# Fitting an antibody to an Acinetobacter DUF7668 protein

A proline ends the target chain, within a site that combines nonpolar side chains with acidic ones. The target is a DUF7668 domain-containing protein from Acinetobacter, and the binder is an antibody Fv.

Target sequence: MITDVPVVYDKETASQVPTVWRETLIRIVEAFKNNDLSAISRIEGVQNIELEHLQEIAENITDYGETLVSLPDETWKTSQALWMGFCWDVILDLFTEREGRSDLILSIRVFETDGVFDYSIQDIYVP

Starting design: VH: EVQLVQSGAEVKKPGSSVKVSCKASGYTFNKYEISWVRQAPGQGLEWMGEIKPKFGTTYYAQKFQGRVTITADESTSTAYMELSSLRSEDTAVYYCARRDKIITANLAYWGQGTLVTVSS VL: NFMLTQPHSVSESPGKTVTISCTRSSGDIRSTNVQWYQQRPGSAPTTVIYRNNERPSGVPDRFSGSIDSSSNSASLTISGLKTEDEADYYCQSVDAFFRQLVFGGGTKLTVL

Predicted structure:
């Protein structure tokens, strides 16, 4: 069952992750899962990020000590987005081979210009 | 060995400010967040805010927004917490604490604490 | 933001088991990790449980942590209670959206 989840402009209440963002978020996670940091620069809408920062994020995953898997549909049931007044903060639950739902999250900021979304990778870490 | 060494006890008058230092050693200072936590006499722990020293990014507890300023000096591996407009209820022990490398929410290393007394 | 509510005090005899609860007021307790800190008089807190149920090196295995999603709470359990366990205990978690560390109100454990 696929439900279209709209973009929400509510500063008080977190929502599910809007459907329109999900393909881009999946591609970001795949890049980290495959340890293919150069792939990040080829994802449409993802803002430039310093290689040193990407390497720090990848190191956080390595230090966690589990192996990421592709995002399952389950992530959309628990992951959330919150309108901050000028962007959205997104907390995306990550999954690993041994754990299923892990303690790791992907933190993303999403910006909108004229109906087009840009994605700023913040971090992958255990909050 | 990770160590956090704080400045000494202070006595302040209401309306003034206090700035507490936290000198870190035994790790790469700019890689880890430093939190500030206070504890009034006989009371619980209260998180005040934190800084990521590398970029100077700060997060403040809503209660202290506007009164607390947290800074870091990478060249001396020292974090600072400044609390302004002091009142008697700000009398507390102030701790700095470093987050765990792997478990970021765990405050794994703590300073010895700094007693700040606000009295007229 | 959410609050973490702990009992103000608990007491139990040496050799017995005590459980200290930590109830989250809003949002799912499972959304972030829960830590537990022990604080003896005059000392800084030290971690006894992190990531809900993990023990740092040097913490005895009689300390354990658990999560109960139905009551939206975490628990610290101390078995084989010793007089040296007499301390204040705090739970702590994170509000990830606002990047806020949240402490429970603390529980004074008395070993009689």
């Amino acid at each position: 069952m696929i439900t279209d989840v709209p973009v929400v402009y509510d500063k008080e209440t977190a929502s599910q992750v809007p459907t329109v963002w999900r393909e881009t978020l999946i591609r970001i996670v795949e890049a980290f899962k495959n340890n293919d940091l150069s792939a990040i620069s080829r994802i449409e809408g993802v803002q430039n990020i310093e290689l040193e920062h990407l390497q720090e994020i990848a190191e956080n995953i390595t230090d966690y000590g589990e192996t990421l898997v592709s995002l399952p549909d389950e992530t959309w049931k628990t992951s959330q987005a919150l309108w901050m007044g000028f962007c959205w903060d997104v907390i995306l639950d990550l999954f690993t081979e041994r754990e299923g739902r892990s303690d790791l999250i992907l933190s993303i900021r999403v910006f909108e210009t004229d109906g087009v979304f840009d994605y700023s990778i913040q971090d992958i870490y255990v909050p | 060995e990770v160590q956090l060494v704080q400045s000494g006890a202070e006595v302040k008058k209401p309306g003034s400010s206090v700035k507490v230092s936290c000198k870190a050693s035994g790790y790469t200072f700019n890689k880890y967040e430093i939190s500030w936590v206070r504890q009034a006499p006989g009371q619980g722990l209260e998180w005040m805010g934190e800084i990521k020293p590398k970029f100077g990014t700060t997060y403040y507890a809503q209660k202290f927004q506007g009164r607390v300023t947290i800074t870091a000096d990478e060249s001396t591996s020292t974090a600072y917490m400044e609390l302004s407009s002091l009142r008697s209820e700000d009398t507390a022990v102030y701790y700095c604490a470093r987050r765990d490398k792997i478990i970021t929410a765990n405050l794994a290393y703590w300073g010895q604490g700094t007693l700040v007394t606000v009295s007229s | 933001n959410f609050m973490l509510t702990q009992p103000h005090s608990v007491s139990e005899s040496p050799g017995k088991t005590v459980t200290i609860s930590c109830t989250r007021s809003s949002g799912d307790i499972r959304s972030t990790n829960v830590q537990w800190y022990q604080q003896r008089p005059g000392s800084a807190p030290t971690t006894v449980i992190y990531r809900n149920n993990e023990r740092p090196s040097g913490v005895p295995d009689r300390f354990s942590g658990s999560i109960d999603s139905s009551s939206n709470s975490a628990s610290l359990t101390i078995s084989g209670l010793k007089t040296e366990d007499e301390a204040d205990y705090y739970c702590q978690s994170v509000d990830a959206f606002f990047r806020q560390l949240v402490f429970g109100g603390g529980t004074k454990l008395t070993v009689l």

Binding is never measured here: all structures and effects are computed predictions.

Binder residues carry H: (heavy chain) or L: (light chain), target residues have no prefix, and numbering is sequential along each chain. Each mutant is made from, and compared with, the best design so far, called the reference.

## 1. H:I102H/L:F97Y

Problem: What follows from histidine in CDR-H3 and an added ring hydroxyl in CDR-L3?

Solution: The predicted effect is strongly negative. In the reference, H:Ile102 grazes Asp63, while L:Phe97 nestles against Ala14, Gln80, Ala81, Leu82, Asp89 and Ile91. The mutant cannot be placed reliably, and neither change can be blamed alone.

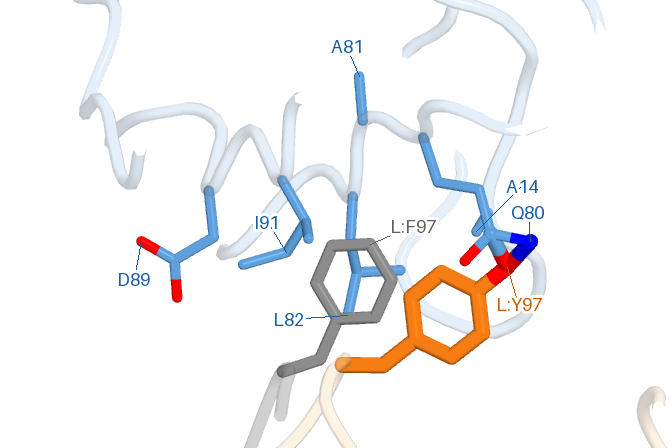
L:F97Y beside Ala14, Leu82 and Ile91, with the old side chain gray, the new one orange and target residues blue. Only one of the repeated predictions is pictured each time, with dashes for its possible hydrogen bonds; the text goes by what most predictions agree on, which may be fewer bonds.

## 2. H:K52H/L:N33G

Problem: How does the design respond to histidine in CDR-H2 and glycine in CDR-L1?

Solution: The calculation heavily disfavors the pair. H:Lys52 originally forms a salt bridge with Asp123, and L:Asn33 brushes Asp103, Val126 and Pro127. Losing the charge or loosening the loop could be responsible, but the mutant has no dependable pose to inspect.

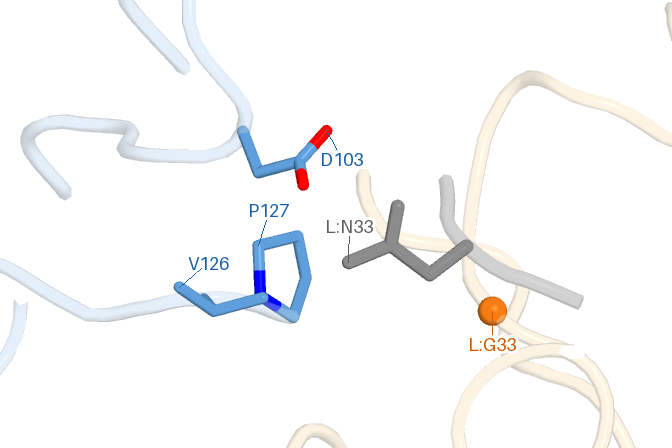
L:N33G near Asp103, Val126 and Pro127.

## 3. L:F97N

Problem: What if a small amide replaces the ring of L:Phe97?

Solution: This change is predicted to impair binding severely. The ring's packing around Ala14, Leu82 and Ile91 gives way to an uncertain placement. Asparagine is probably too polar for this patch.

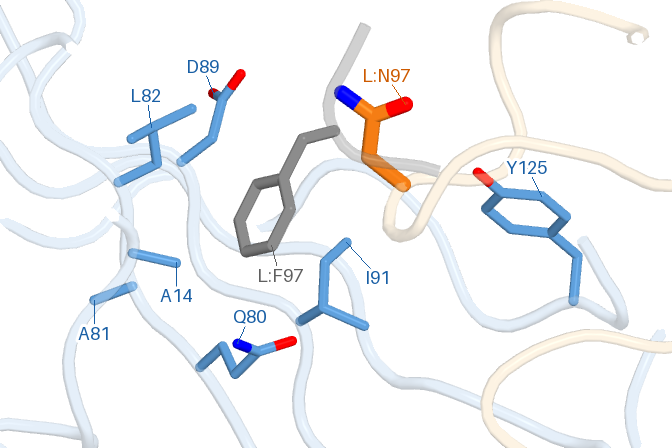
L:F97N laid onto the reference pose, near Ala14, Leu82, Ile91 and Tyr125.

## 4. H:I102V

Problem: Does shortening this CDR-H3 side chain by one carbon matter?

Solution: The predicted effect is about neutral, so the reference stays. Isoleucine skims Asp63, and valine skims Asp63 and Val126. The extra carbon apparently contributes little in this setting.

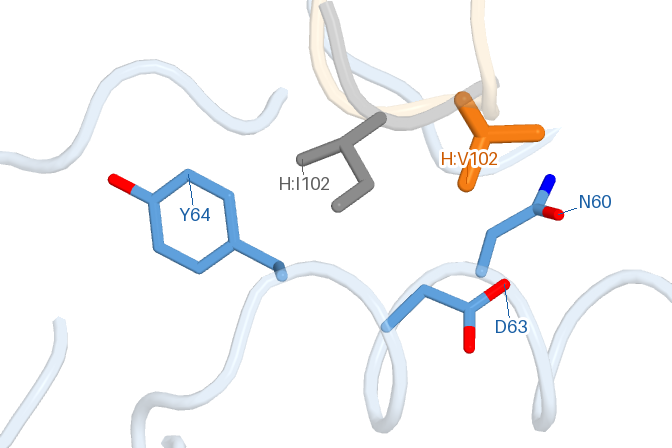
H:I102V beside Asn60, Asp63 and Tyr64.

## 5. L:F98Y

Problem: What does a hydroxyl do on L:Phe98 in CDR-L3?

Solution: The modelled interface holds about level, and the change is not kept. Both rings rest on Leu82, and tyrosine also reaches Met84. There seems to be room for the hydroxyl but little reward.

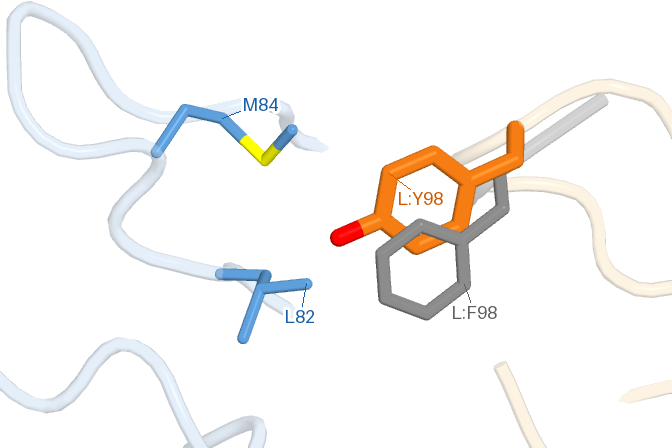
L:F98Y with Leu82 and Met84.

## 6. L:R99I

Problem: How does a branched hydrocarbon fare in place of the CDR-L3 arginine?

Solution: It is disfavored by the calculation. L:Arg99 makes only glancing contact with Tyr125, yet the mutant's position on the target is uncertain. That faint contact does not explain the result.

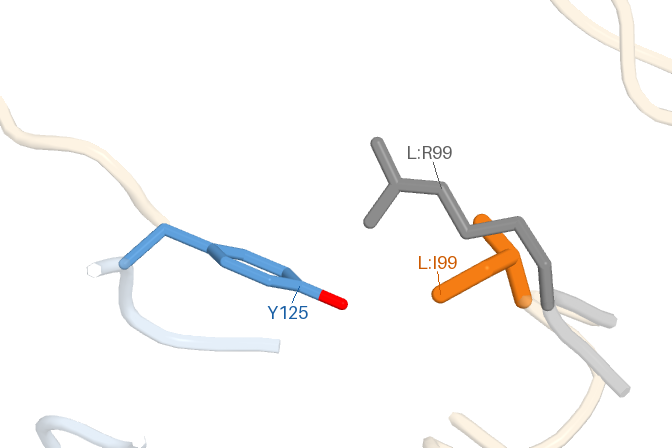
L:R99I next to Tyr125.

## 7. L:F97K

Problem: What happens when L:Phe97 becomes a long, positively charged lysine?

Solution: The modelled interface deteriorates sharply, and no trustworthy pose replaces the ring's packing. Although Asp89 offers an opposite charge, burying lysine beside Leu82 and Ile91 probably costs more than pairing could repay.

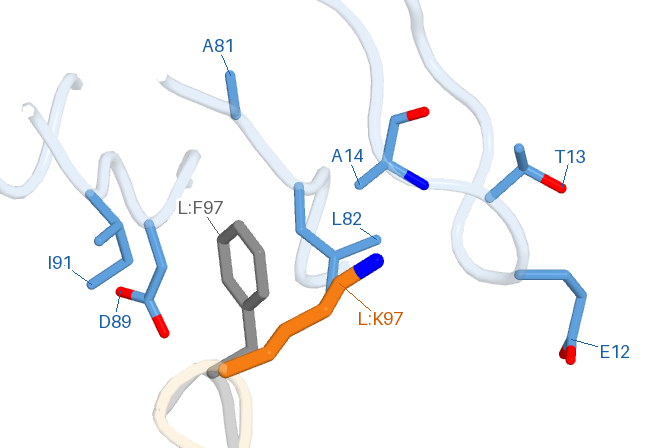
L:F97K superimposed on the reference pose, near Glu12, Leu82, Asp89 and Ile91.

## 8. H:T104K

Problem: What happens when lysine replaces the CDR-H3 threonine?

Solution: The change is predicted to improve binding, and this mutant becomes the reference. Threonine lies against Tyr125 and hydrogen-bonds to the Val126 backbone. Lysine keeps that packing, bonds backbone to backbone with Val126, and adds a salt bridge to Asp123. Its long stem plausibly covers the ring while delivering a charge to the acid.

Nearby, H:Ile102 gains packing against Asn60 and a backbone hydrogen bond with Val126, and H:Ile103 settles onto Val126. The bridge from H:Lys31 to Glu59 is lost.

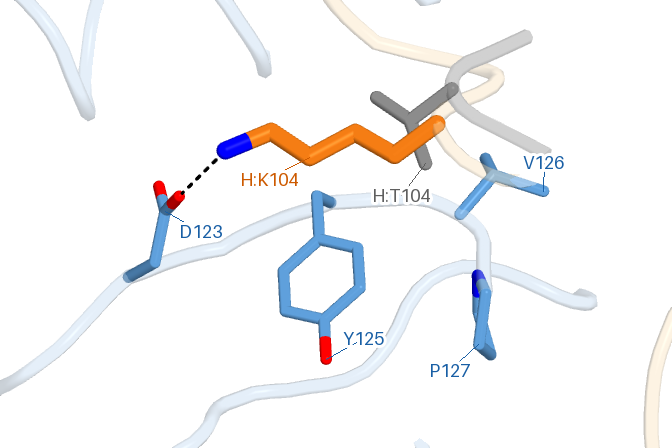
H:T104K with Asp123, Tyr125, Val126 and Pro127.

## 9. H:K104H/L:R51I

Problem: What comes of histidine at that same position, together with isoleucine in CDR-L2?

Solution: The predicted effect is large and negative. H:His104 retains the Tyr125 and Val126 contacts but lacks the Asp123 bridge. L:Ile51 leans on Val126, giving up arginine's bridge to Asp103 and hydrogen bond to Tyr64. Lost charge pairing is the likely cause, though each change's share is unknown.

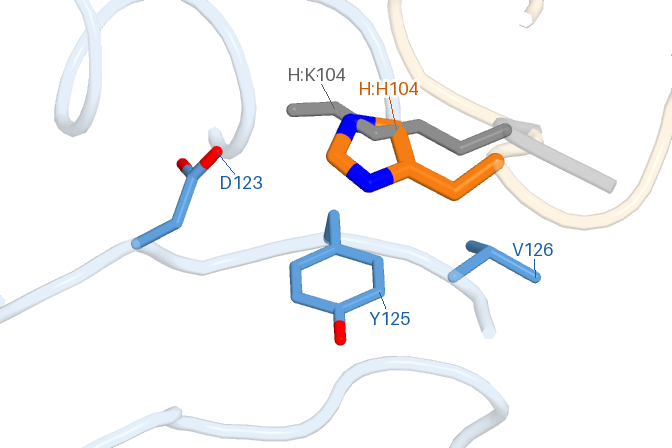
H:K104H with Asp123, Tyr125 and Val126.

## 10. H:R99S/L:A96I

Problem: What if a CDR-H3 arginine shrinks to serine while a CDR-L3 alanine grows to isoleucine?

Solution: The calculation favors the pair, and both changes enter the reference. Neither H:Arg99 nor H:Ser99 steadily touches the target. L:Ala96 scarcely reaches Ile91, whereas L:Ile96 fits against Ile91 and Pro127. Fuller nonpolar packing is a plausible reason, but an indirect contribution from serine cannot be excluded.

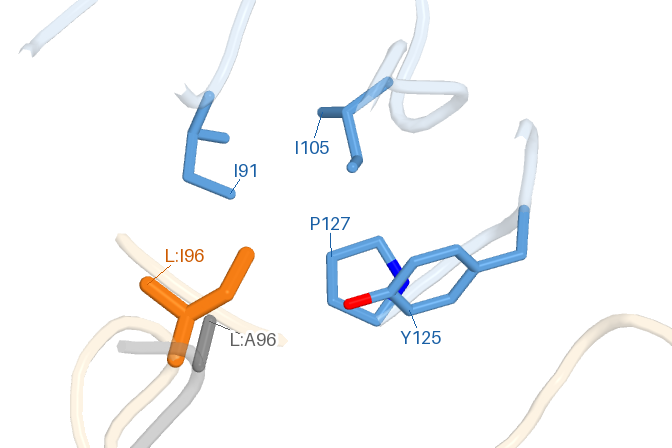
L:A96I among Ile91, Ile105, Tyr125 and Pro127.

## 11. L:N33H

Problem: How does an imidazole ring compare with the amide of L:Asn33?

Solution: The modelled interface deteriorates. Asparagine now hydrogen-bonds to Asp103 and the Pro127 backbone. Histidine keeps the latter bond but merely rests against Asp103. Elsewhere, H:Lys54 loses its bridge to Glu52 and L:Phe97 leaves Ala14. Together these losses may account for the decline.

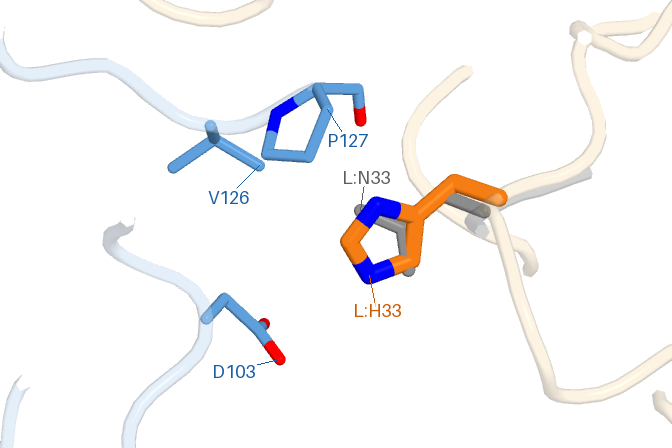
L:N33H beside Asp103, Val126 and Pro127.

## 12. L:F97V

Problem: What results from a small, branched valine in place of L:Phe97?

Solution: The predicted effect is positive, and valine joins the reference. It keeps the packing against Ala14, Gln80 and Ile91 while releasing Ala81, Leu82 and Asp89. Given the asparagine and lysine mutants, nonpolar character seems to matter more here than size.

Other contacts shift too. H:Tyr59 gains a hydrogen bond to Arg109, while H:Lys54 parts from Glu52, H:Ile102 from Tyr64, and L:Asn33 from the Pro127 backbone.

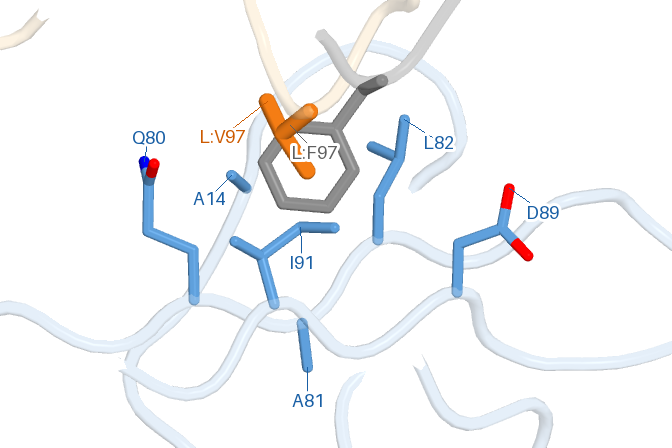
L:F97V among Ala14, Gln80, Leu82 and Ile91.

## 13. L:N33H

Problem: With L:Val97 present, how does histidine fare in place of L:Asn33?

Solution: Predicted binding is essentially unchanged, so asparagine stays. Histidine again trades the Asp103 hydrogen bond for packing, and L:Arg51 loses its bond to Tyr64. This time, however, histidine's bond to the Pro127 backbone is a gain over the reference, which may offset the losses.

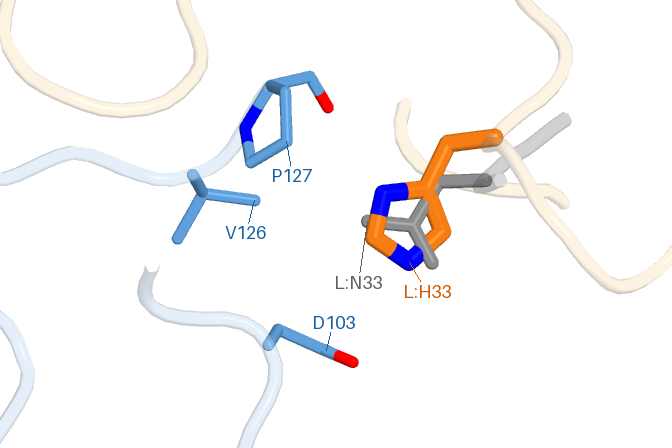
L:N33H with Asp103, Val126 and Pro127.

## 14. H:F55I/H:I102F

Problem: What if CDR-H2 and CDR-H3 exchange a phenylalanine and an isoleucine?

Solution: The exchange is predicted to impair binding. H:Phe55 lies against His53, whereas H:Ile55 finds no lasting partner. H:Phe102 keeps Asp63 and adds Tyr64, but loses isoleucine's packing against Asn60 and Val126 and its backbone bond to Val126. The bridges from H:Lys101 to Glu59 and H:Lys104 to Asp123 also disappear. The bulkier ring may displace CDR-H3, although neither change is tested alone.

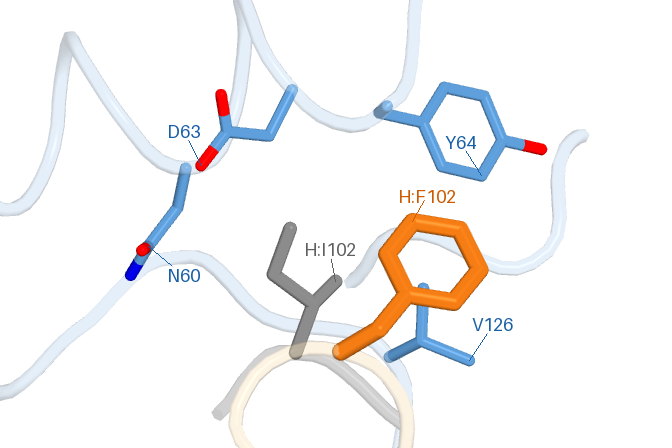
H:I102F near Asn60, Asp63, Tyr64 and Val126.

## What this target wants

Mutant 12 is the best of the series. It carries H:R99S/H:T104K/L:A96I/L:F97V, is strongly favored over the start by the calculation, and has a confidently predicted interface.

Final design: VH: EVQLVQSGAEVKKPGSSVKVSCKASGYTFNKYEISWVRQAPGQGLEWMGEIKPKFGTTYYAQKFQGRVTITADESTSTAYMELSSLRSEDTAVYYCARSDKIIKANLAYWGQGTLVTVSS VL: NFMLTQPHSVSESPGKTVTISCTRSSGDIRSTNVQWYQQRPGSAPTTVIYRNNERPSGVPDRFSGSIDSSSNSASLTISGLKTEDEADYYCQSVDIVFRQLVFGGGTKLTVL

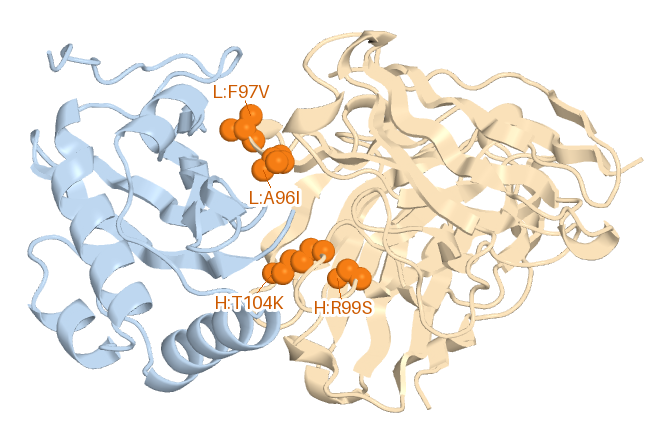
The final complex, with the target pale blue, the binder pale orange and side chains that differ from the start as orange spheres.

The predictions favor positive side chains opposite the target's acids: H:Lys104 at Asp123, L:Arg51 at Asp103, H:Lys101 at Glu59 and H:Lys54 at Glu56. Of these, only H:Lys104 is supported by an isolated change.

They also favor branched nonpolar residues around Ile91 and the chain's end. L:Ile96 and L:Val97 both meet Ile91, while H:Ile102 and H:Ile103 cover Val126, whose backbone pairs with that of CDR-H3. Rings supply further packing, with H:Phe55 on His53 and L:Phe98 on Leu82, where tyrosine does about as well. Hydrogen bonds link L:Asn33 to Asp103, H:Tyr59 to Arg109 and L:Arg99 to Ser107.

The predictions argue against polar or charged replacements for L:Val97, isoleucine in place of L:Arg99, and combinations that give up the bridges to Asp123 and Asp103.